# Minibinder mutations against a Streptomyces YfbM family protein

The target was a YfbM family protein from an unclassified Streptomyces: MGTSLRMRRVSADEVAKGPDHLEKQFSKTLKNRTFKKELDSGILCSLGEYWQMVNVLLAGEDFPTTGVESLPVLGGEHIATQGEQVDVLLVLKPELVRAAADYLQGIDREAQVRENKGKLRVVGGAPDWMIDALVGKFEAMRKFYLEASASGSAVAKRVYS

The starting binder had this sequence: MSEDEEELAFNLAFLARLLKRLKKASGEQRRAIEAFILVVIRAIERILRRMKERRERERKFGQ

This is the structural model for those sequences.
């Protein structure tokens, strides 16, 4: 799909160090071993190239900007970086992380898929393997937000090509 | 349609929607949408370069 989205639990101290520090933390995950380690530990959540389709399942559209349903994937304040690469970097504050976690916990996954899968931009409808992949990403994100909320963390997000 | 052509179409459609939203956006929302547009443009450039390199290889060895 061309663009990818990753999320990371971050402390207030990490946020205070500024956007270049947060970008460096994401850049460490370009190595496969670091990526897998942080993914398994729950510090990192990757929606990969499915992030727009996850938004369709949550909100009925691929780029939601309002409502609690916009918080999990795209919620957060845009932070400009001064680095060489132009990426989208977002930070979702702890109180909004909790709101996103509460929202995600309340979702009936099967009902949500049934309601919104027809809104995916896939000719002939999304095949079962794609729905299964999206469900997997959704459930991983739900677990990630529950843990981030429980630890009082903010969530940093990076969108890149 | 090849995979590259499908990816290109997907990203061009997304870019068109972002440009439409940019017209209505102001302040911080506008800056965020501009950042998304730049990321999508980079994705499109990468896809186009892949397609160009493949066509050049095909011409060179197809000759």
């Amino acid at each position: 799909m061309g663009t990818s989205l990753r999320m990371r639990r971050v402390s207030a101290d990490e946020v205070a160090k500024g956007p270049d520090h947060l970008e460096k933390q994401f850049s460490k995950t370009l190595k496969n071993r670091t990526f897998k380690k942080e993914l398994d530990s729950g510090i990192l959540c990757s929606l990969g190239e499915y992030w727009q389709m996850v938004n369709v399942l949550l909100a009925g559209e691929d780029f939601p900007t309002t409502g609690v349903e916009s918080l999990p994937v795209l919620g957060g304040e845009h932070i400009a970086t001064q680095g060489e690469q132009v990426d989208v970097l977002l930070v979702l504050k702890p109180e909004l992380v909790r709101a996103a976690a509460d929202y995600l916990q309340g979702i009936d996954r099967e009902a949500q898929v049934r309601e919104n899968k027809g809104k995916l931009r896939v000719v002939g409808g999304a095949p079962d393997w794609m729905i299964d992949a999206l469900v997997g990403k959704f459930e991983a994100m739900r677990k990630f937000y529950l843990e981030a909320s429980a630890s009082g963390s903010a969530v940093a997000k990076r969108v890149y090509s | 349609m090849s995979e590259d052509e499908e990816e290109l179409a997907f990203n061009l459609a997304f870019l068109a929607r972002l440009l439409k939203r940019l017209k209505k956006a102001s302040g911080e929302q506008r800056r965020a949408i501009e950042a998304f547009i730049l990321v999508v443009i980079r994705a499109i450039e990468r896809i186009l370069r892949r397609m160009k390199e493949r066509r050049e290889r095909e011409r060179k060895f197809g000759q």

All structures and mutation effects described here were inferred from computational predictions rather than measured.

## The target's termini and hydrophobic patch

In the first trial, R46K on the binder's helix 2 increased predicted affinity. The arginine had hydrogen-bonded to the backbone of target G2 while resting against S161, the chain's last residue. Lysine bonded to the S161 backbone instead, and binder E7 picked up a hydrogen bond to G2. A compact positive group may suit the target's C-terminus, and this variant became the parent sequence.

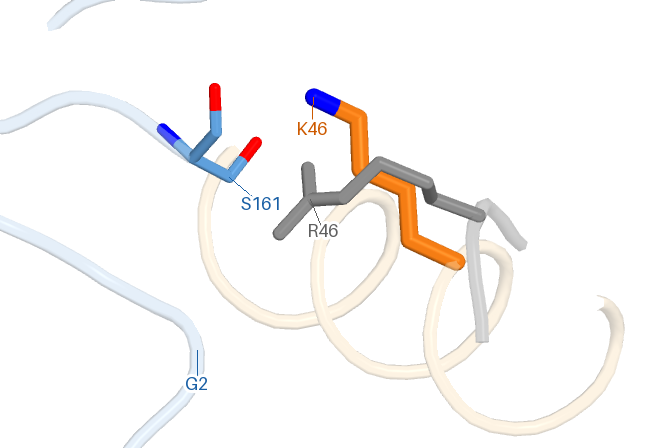
R46K is shown near target G2 and S161, with the old side chain gray, the new one orange and target residues blue. Here and below, any dashes link polar atoms that lie close in one sampled model; some don't hold up in repeat predictions, and the text doesn't count them.

E28N/F36L, both on helix 2, was also predicted to strengthen binding. E28 had only grazed target H78, whereas asparagine lay against E77 and H78 and hydrogen-bonded to the H78 backbone. The smaller L36 kept the phenylalanine's contacts with target W51, V88 and V159 but drew back from L74. Removing a negative charge near E77 or easing the hydrophobic fit could explain the gain. Both mutations were carried forward.

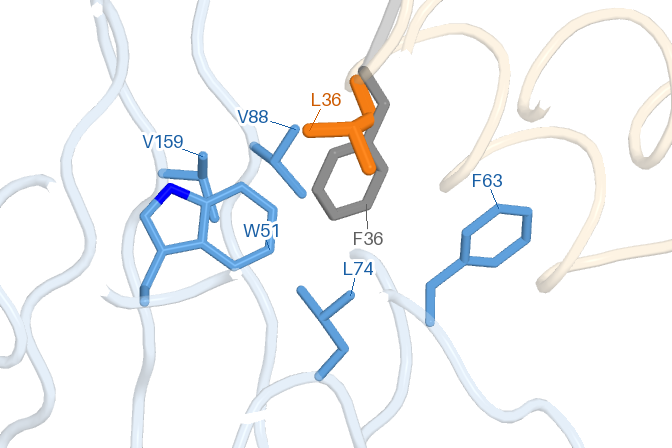
F36L is shown with target W51, F63, L74, V88 and V159.

The predicted effect of E7D/R42S was positive. On helix 1, E7 had sat near the like-charged target E49. The shorter aspartate avoided that encounter and hydrogen-bonded to the backbone of M1 rather than G2. On helix 2, serine replaced the arginine's packing against target V86 and S161 with a hydrogen bond to S161. Either change could have helped, and both joined the parent sequence.

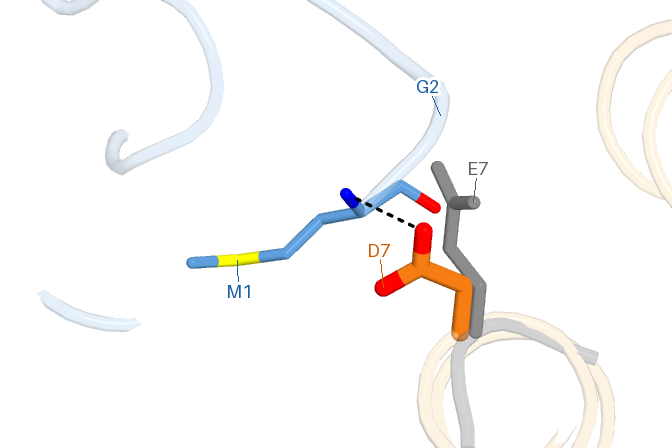
E7D is shown beside target M1 and G2.

## Helix 1 and the surrounding loops

E6K left predicted affinity essentially unchanged and was not kept. Neither side chain at this helix 1 position made a lasting contact with the target, which probably explains why even a charge reversal mattered so little.

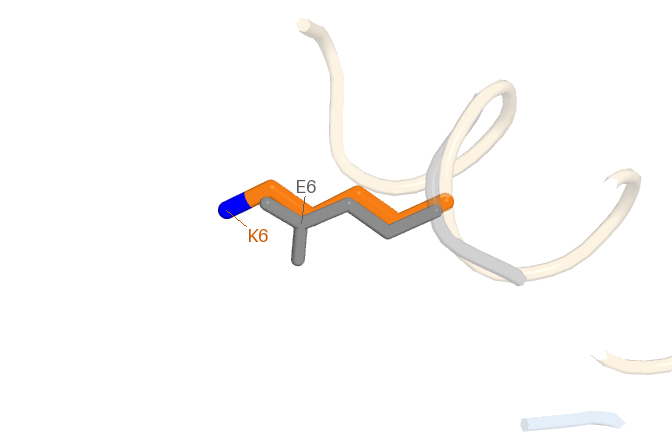
E6K is shown with no target residue close enough to draw.

N11E/R21Q, both on helix 1, was computed to be neutral, so the parent sequence stayed. The hydrogen bond from position 11 moved from the backbone of target M1 to that of G2. Q21 still leaned on target F63 but lost the arginine's salt bridge to E61 and hydrogen bond to the F63 backbone. Exposed salt bridges often contribute little, because water competes for both charges.

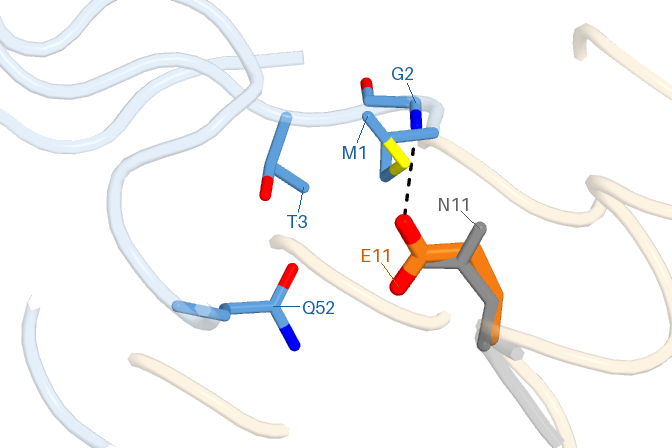
N11E is shown with target M1, G2, T3 and Q52.

F14Y/A32R made no appreciable difference to predicted binding and was set aside. On helix 1, tyrosine retained the ring's contacts with target W51, Q52 and D62 and added a hydrogen bond to the D62 backbone. On helix 2, A32 had touched target H78, while arginine reached P64, L90 and the L74 backbone. Binder R21 lost its polar contacts, so the extra interactions came with losses.

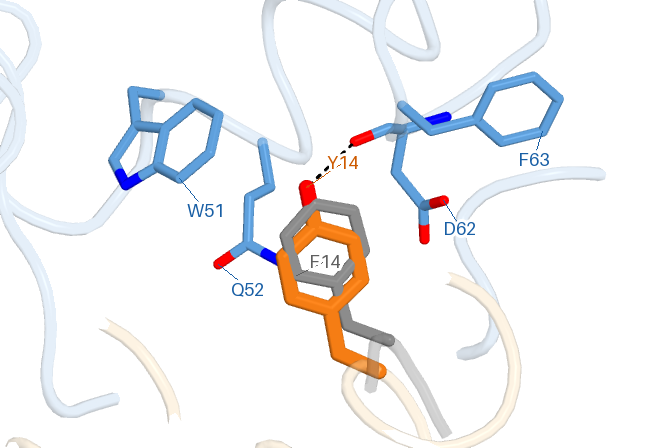
F14Y is shown with target W51, Q52, D62 and F63.

Pairing R21Q with A32R again had a neutral predicted effect, and neither was adopted. Q21 only brushed target F63 and T65, while R32 lay against F63 and L90 and hydrogen-bonded to the L74 backbone. This region appeared to accept several arrangements about equally.

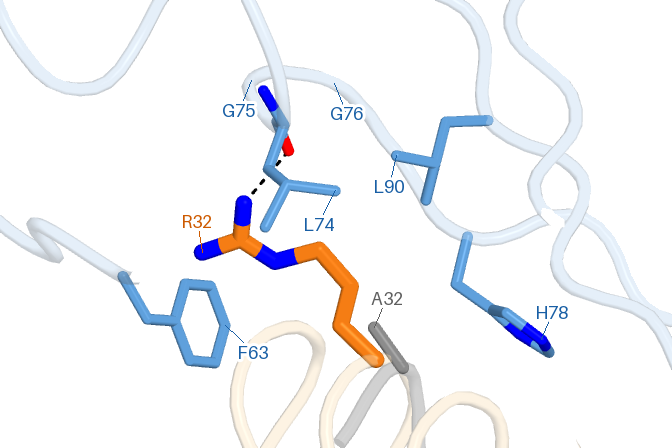
A32R is shown with target F63, L74, H78 and L90.

## The target's strands and the F63 loop

D7V/V39R sharply decreased predicted affinity and was rejected. V7 could not reproduce the aspartate's hydrogen bond to target M1, and binder F10 and N11 also lost their contacts with M1. On helix 2, V39 had nestled among target T3, V86, D87, V159, Y160 and S161. Arginine hydrogen-bonded to the V86 backbone and S161 but gave up T3, D87 and Y160. The loosened N-terminal contact, a long charged side chain in a snug site, or both may have been responsible.

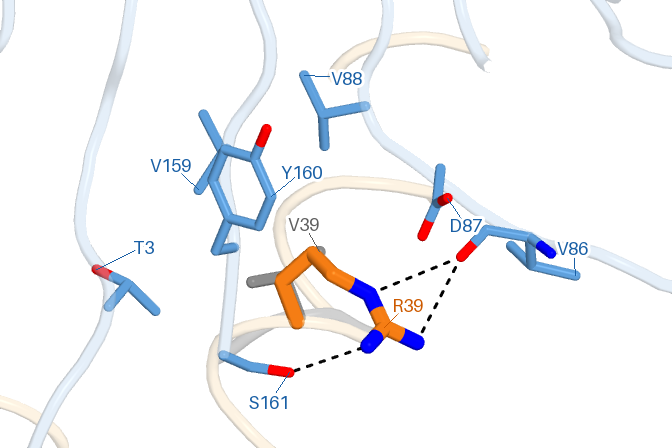
V39R is shown among target T3, V86, D87, V159, Y160 and S161.

R21H/L38Y was computed to be unfavorable and was dropped. Histidine kept only the packing against target F63, while tyrosine on helix 2 made fuller contact with target V86 than leucine had. Variants with Q21 had lost the same polar bonds without a penalty, so that loss alone seems insufficient. The contacts do not clearly explain the decline.

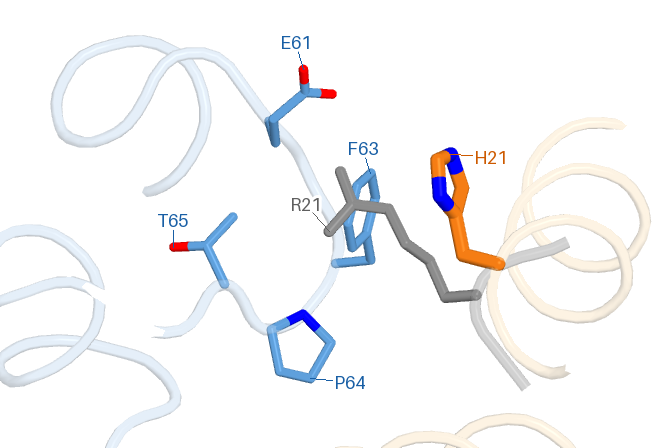
R21H is shown with target E61, F63, P64 and T65.

F14Y alone gave about the same predicted affinity as the parent sequence, which was retained. The hydroxyl again bonded to the backbone of target D62, and binder R21 again lost its polar bonds to E61 and F63. The ring, common to both residues, was probably the useful feature.

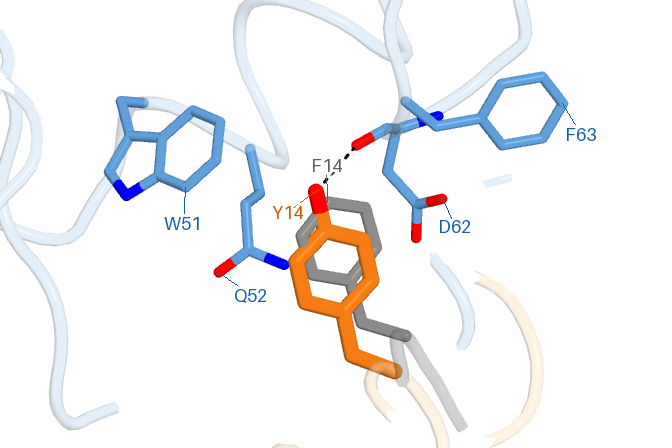
F14Y is shown against target W51, Q52, D62 and F63.

F14R/R31L had a strongly negative predicted effect and was discarded. No reliable bound structure emerged, so new contacts could not be assigned. R31, on helix 2, had scarcely touched target H78, whereas F14 had covered W51, Q52 and D62. Losing the aromatic ring is the likelier cause, although F14R was not tried alone.

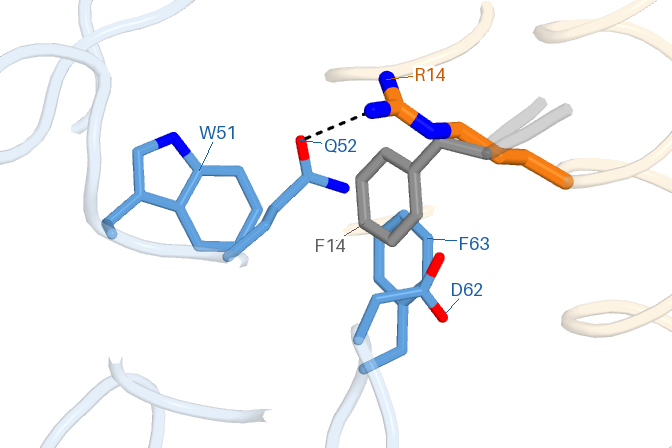
F14R is shown with target W51, Q52, D62 and F63.

## Helix 2 and its neighbors

L36Y/S42Q was predicted to weaken binding greatly and was not kept. Tyrosine still contacted target W51, V88 and V159, exchanging F63 for L74, and glutamine preserved a hydrogen bond to S161 while adding contact with V86. Such similar contacts hardly explain so large a decline. Burying a hydroxyl among hydrophobic residues may have been costly, but Q42 could also have contributed.

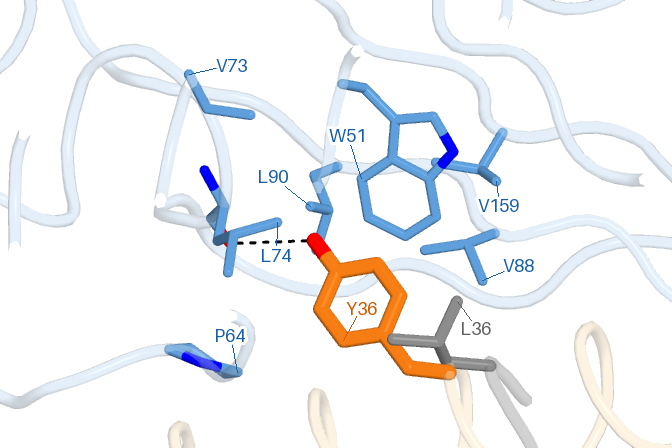
L36Y is shown with target W51, L74, V88, L90 and V159.

On its own, A32R was computed to be neither favorable nor unfavorable, so alanine stayed. Arginine traded target H78 for L90 and a hydrogen bond to the L74 backbone, and binder R31 formed a salt bridge with target E77. Position 32 apparently had room for a long side chain without needing one.

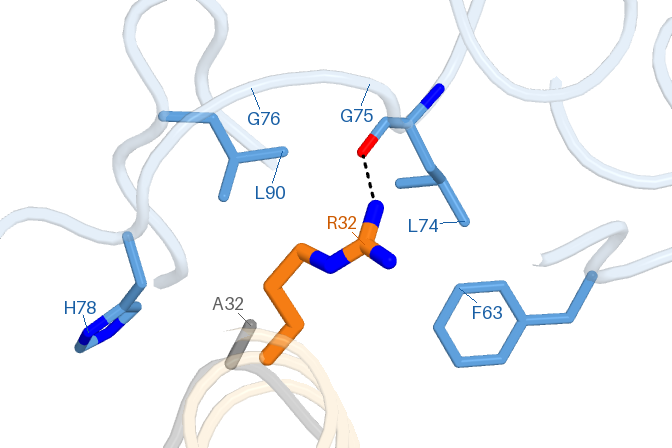
A32R is shown near target L74, G76, H78 and L90.

With D7G/L36E, predicted affinity fell steeply, and the variant was rejected. Its placement on the target was too uncertain to interpret. Glycine removed the side chain that had engaged target M1 and may have destabilized helix 1. Glutamate put a charge where leucine had met target W51, F63, V88 and V159, a setting where shedding water would probably be expensive.

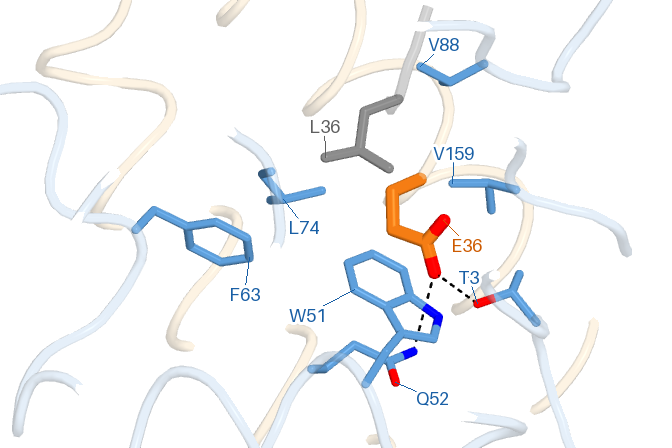
L36E is shown with target W51, F63, V88 and V159.

R21N had little effect on predicted binding, and the parent sequence was unchanged. Asparagine stayed against target F63 without the salt bridge to E61 or the backbone hydrogen bond. This single mutation gave the clearest evidence that those polar contacts were dispensable.

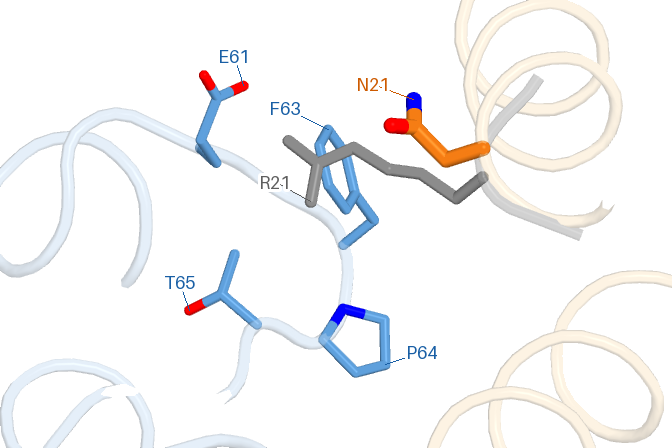
R21N is shown beside target E61, F63, P64 and T65.

F14V/V39P was computed to be highly unfavorable and was not adopted. The prediction produced no dependable binding arrangement. Valine is probably too small to replace the ring against target W51 and Q52. Proline lacks the backbone NH that a helix needs and could have distorted helix 2 where it met target V159 and Y160.

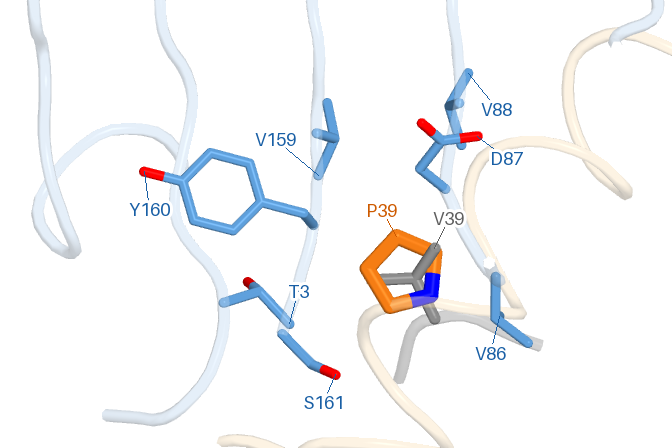
V39P is laid onto the earlier design's pose, with target T3, V86, D87, V159, Y160 and S161.

Q29L/L36A, both on helix 2, caused a large decrease in predicted affinity and was discarded. The binder shifted on the target. L29 extended the glutamine's contact with target T65 to P64 and T66, but A36 touched only P64, abandoning the hydrophobic patch. Binder F14 also lost target W51, and N11 lost its bond to M1. Alanine probably left the patch underfilled, though it was not tested separately.

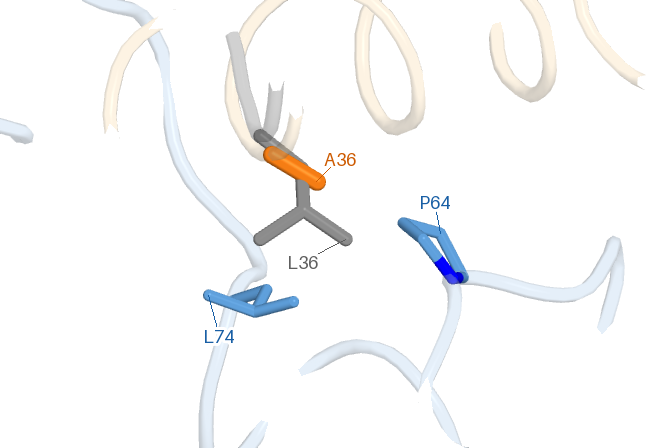
L36A is shown near target P64 and L74, with the old binder laid onto the new pose.

## The whole interface

The best design came from the third trial and carried E7D/E28N/F36L/R42S/R46K. Its interface was modelled with confidence, and its predicted affinity was far above that of the starting binder.

Its sequence was: MSEDEEDLAFNLAFLARLLKRLKKASGNQRRAIEALILVVISAIEKILRRMKERRERERKFGQ

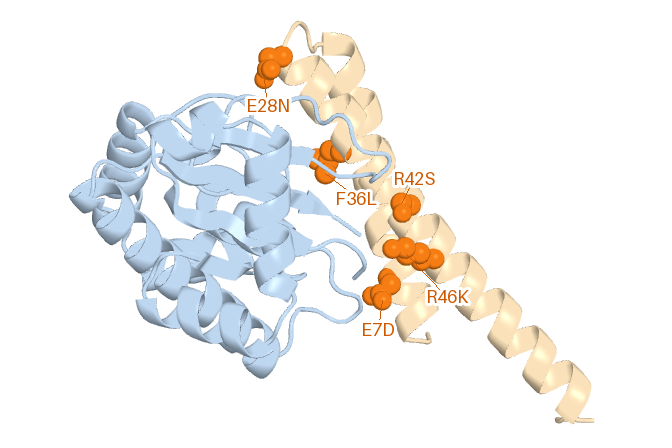
The final complex is shown with the target pale blue, the binder pale orange and side chains that differ from the start as orange spheres.

The predictions favor a hydrophobic center: an aromatic ring at binder position 14 against target W51 and Q52, leucine at 36 against W51, F63, V88 and V159, and valine at 39 beside V159 and Y160. Around it, they favor polar side chains that meet the target's termini and loops, with D7 and N11 at M1, S42 and K46 at S161, and N28 at H78. Of these, only K46 was shown to help on its own, and the terminal contacts could differ if the target is one domain of a longer protein.

Binder positions 6, 21 and 32 tolerated substitution, and extra polar bonds from 14 or 32 brought no predicted gain. The changes to avoid, all judged from paired mutations, are valine or glycine at 7, loss of the ring at 14, tyrosine, glutamate or alanine at 36, and arginine or proline at 39.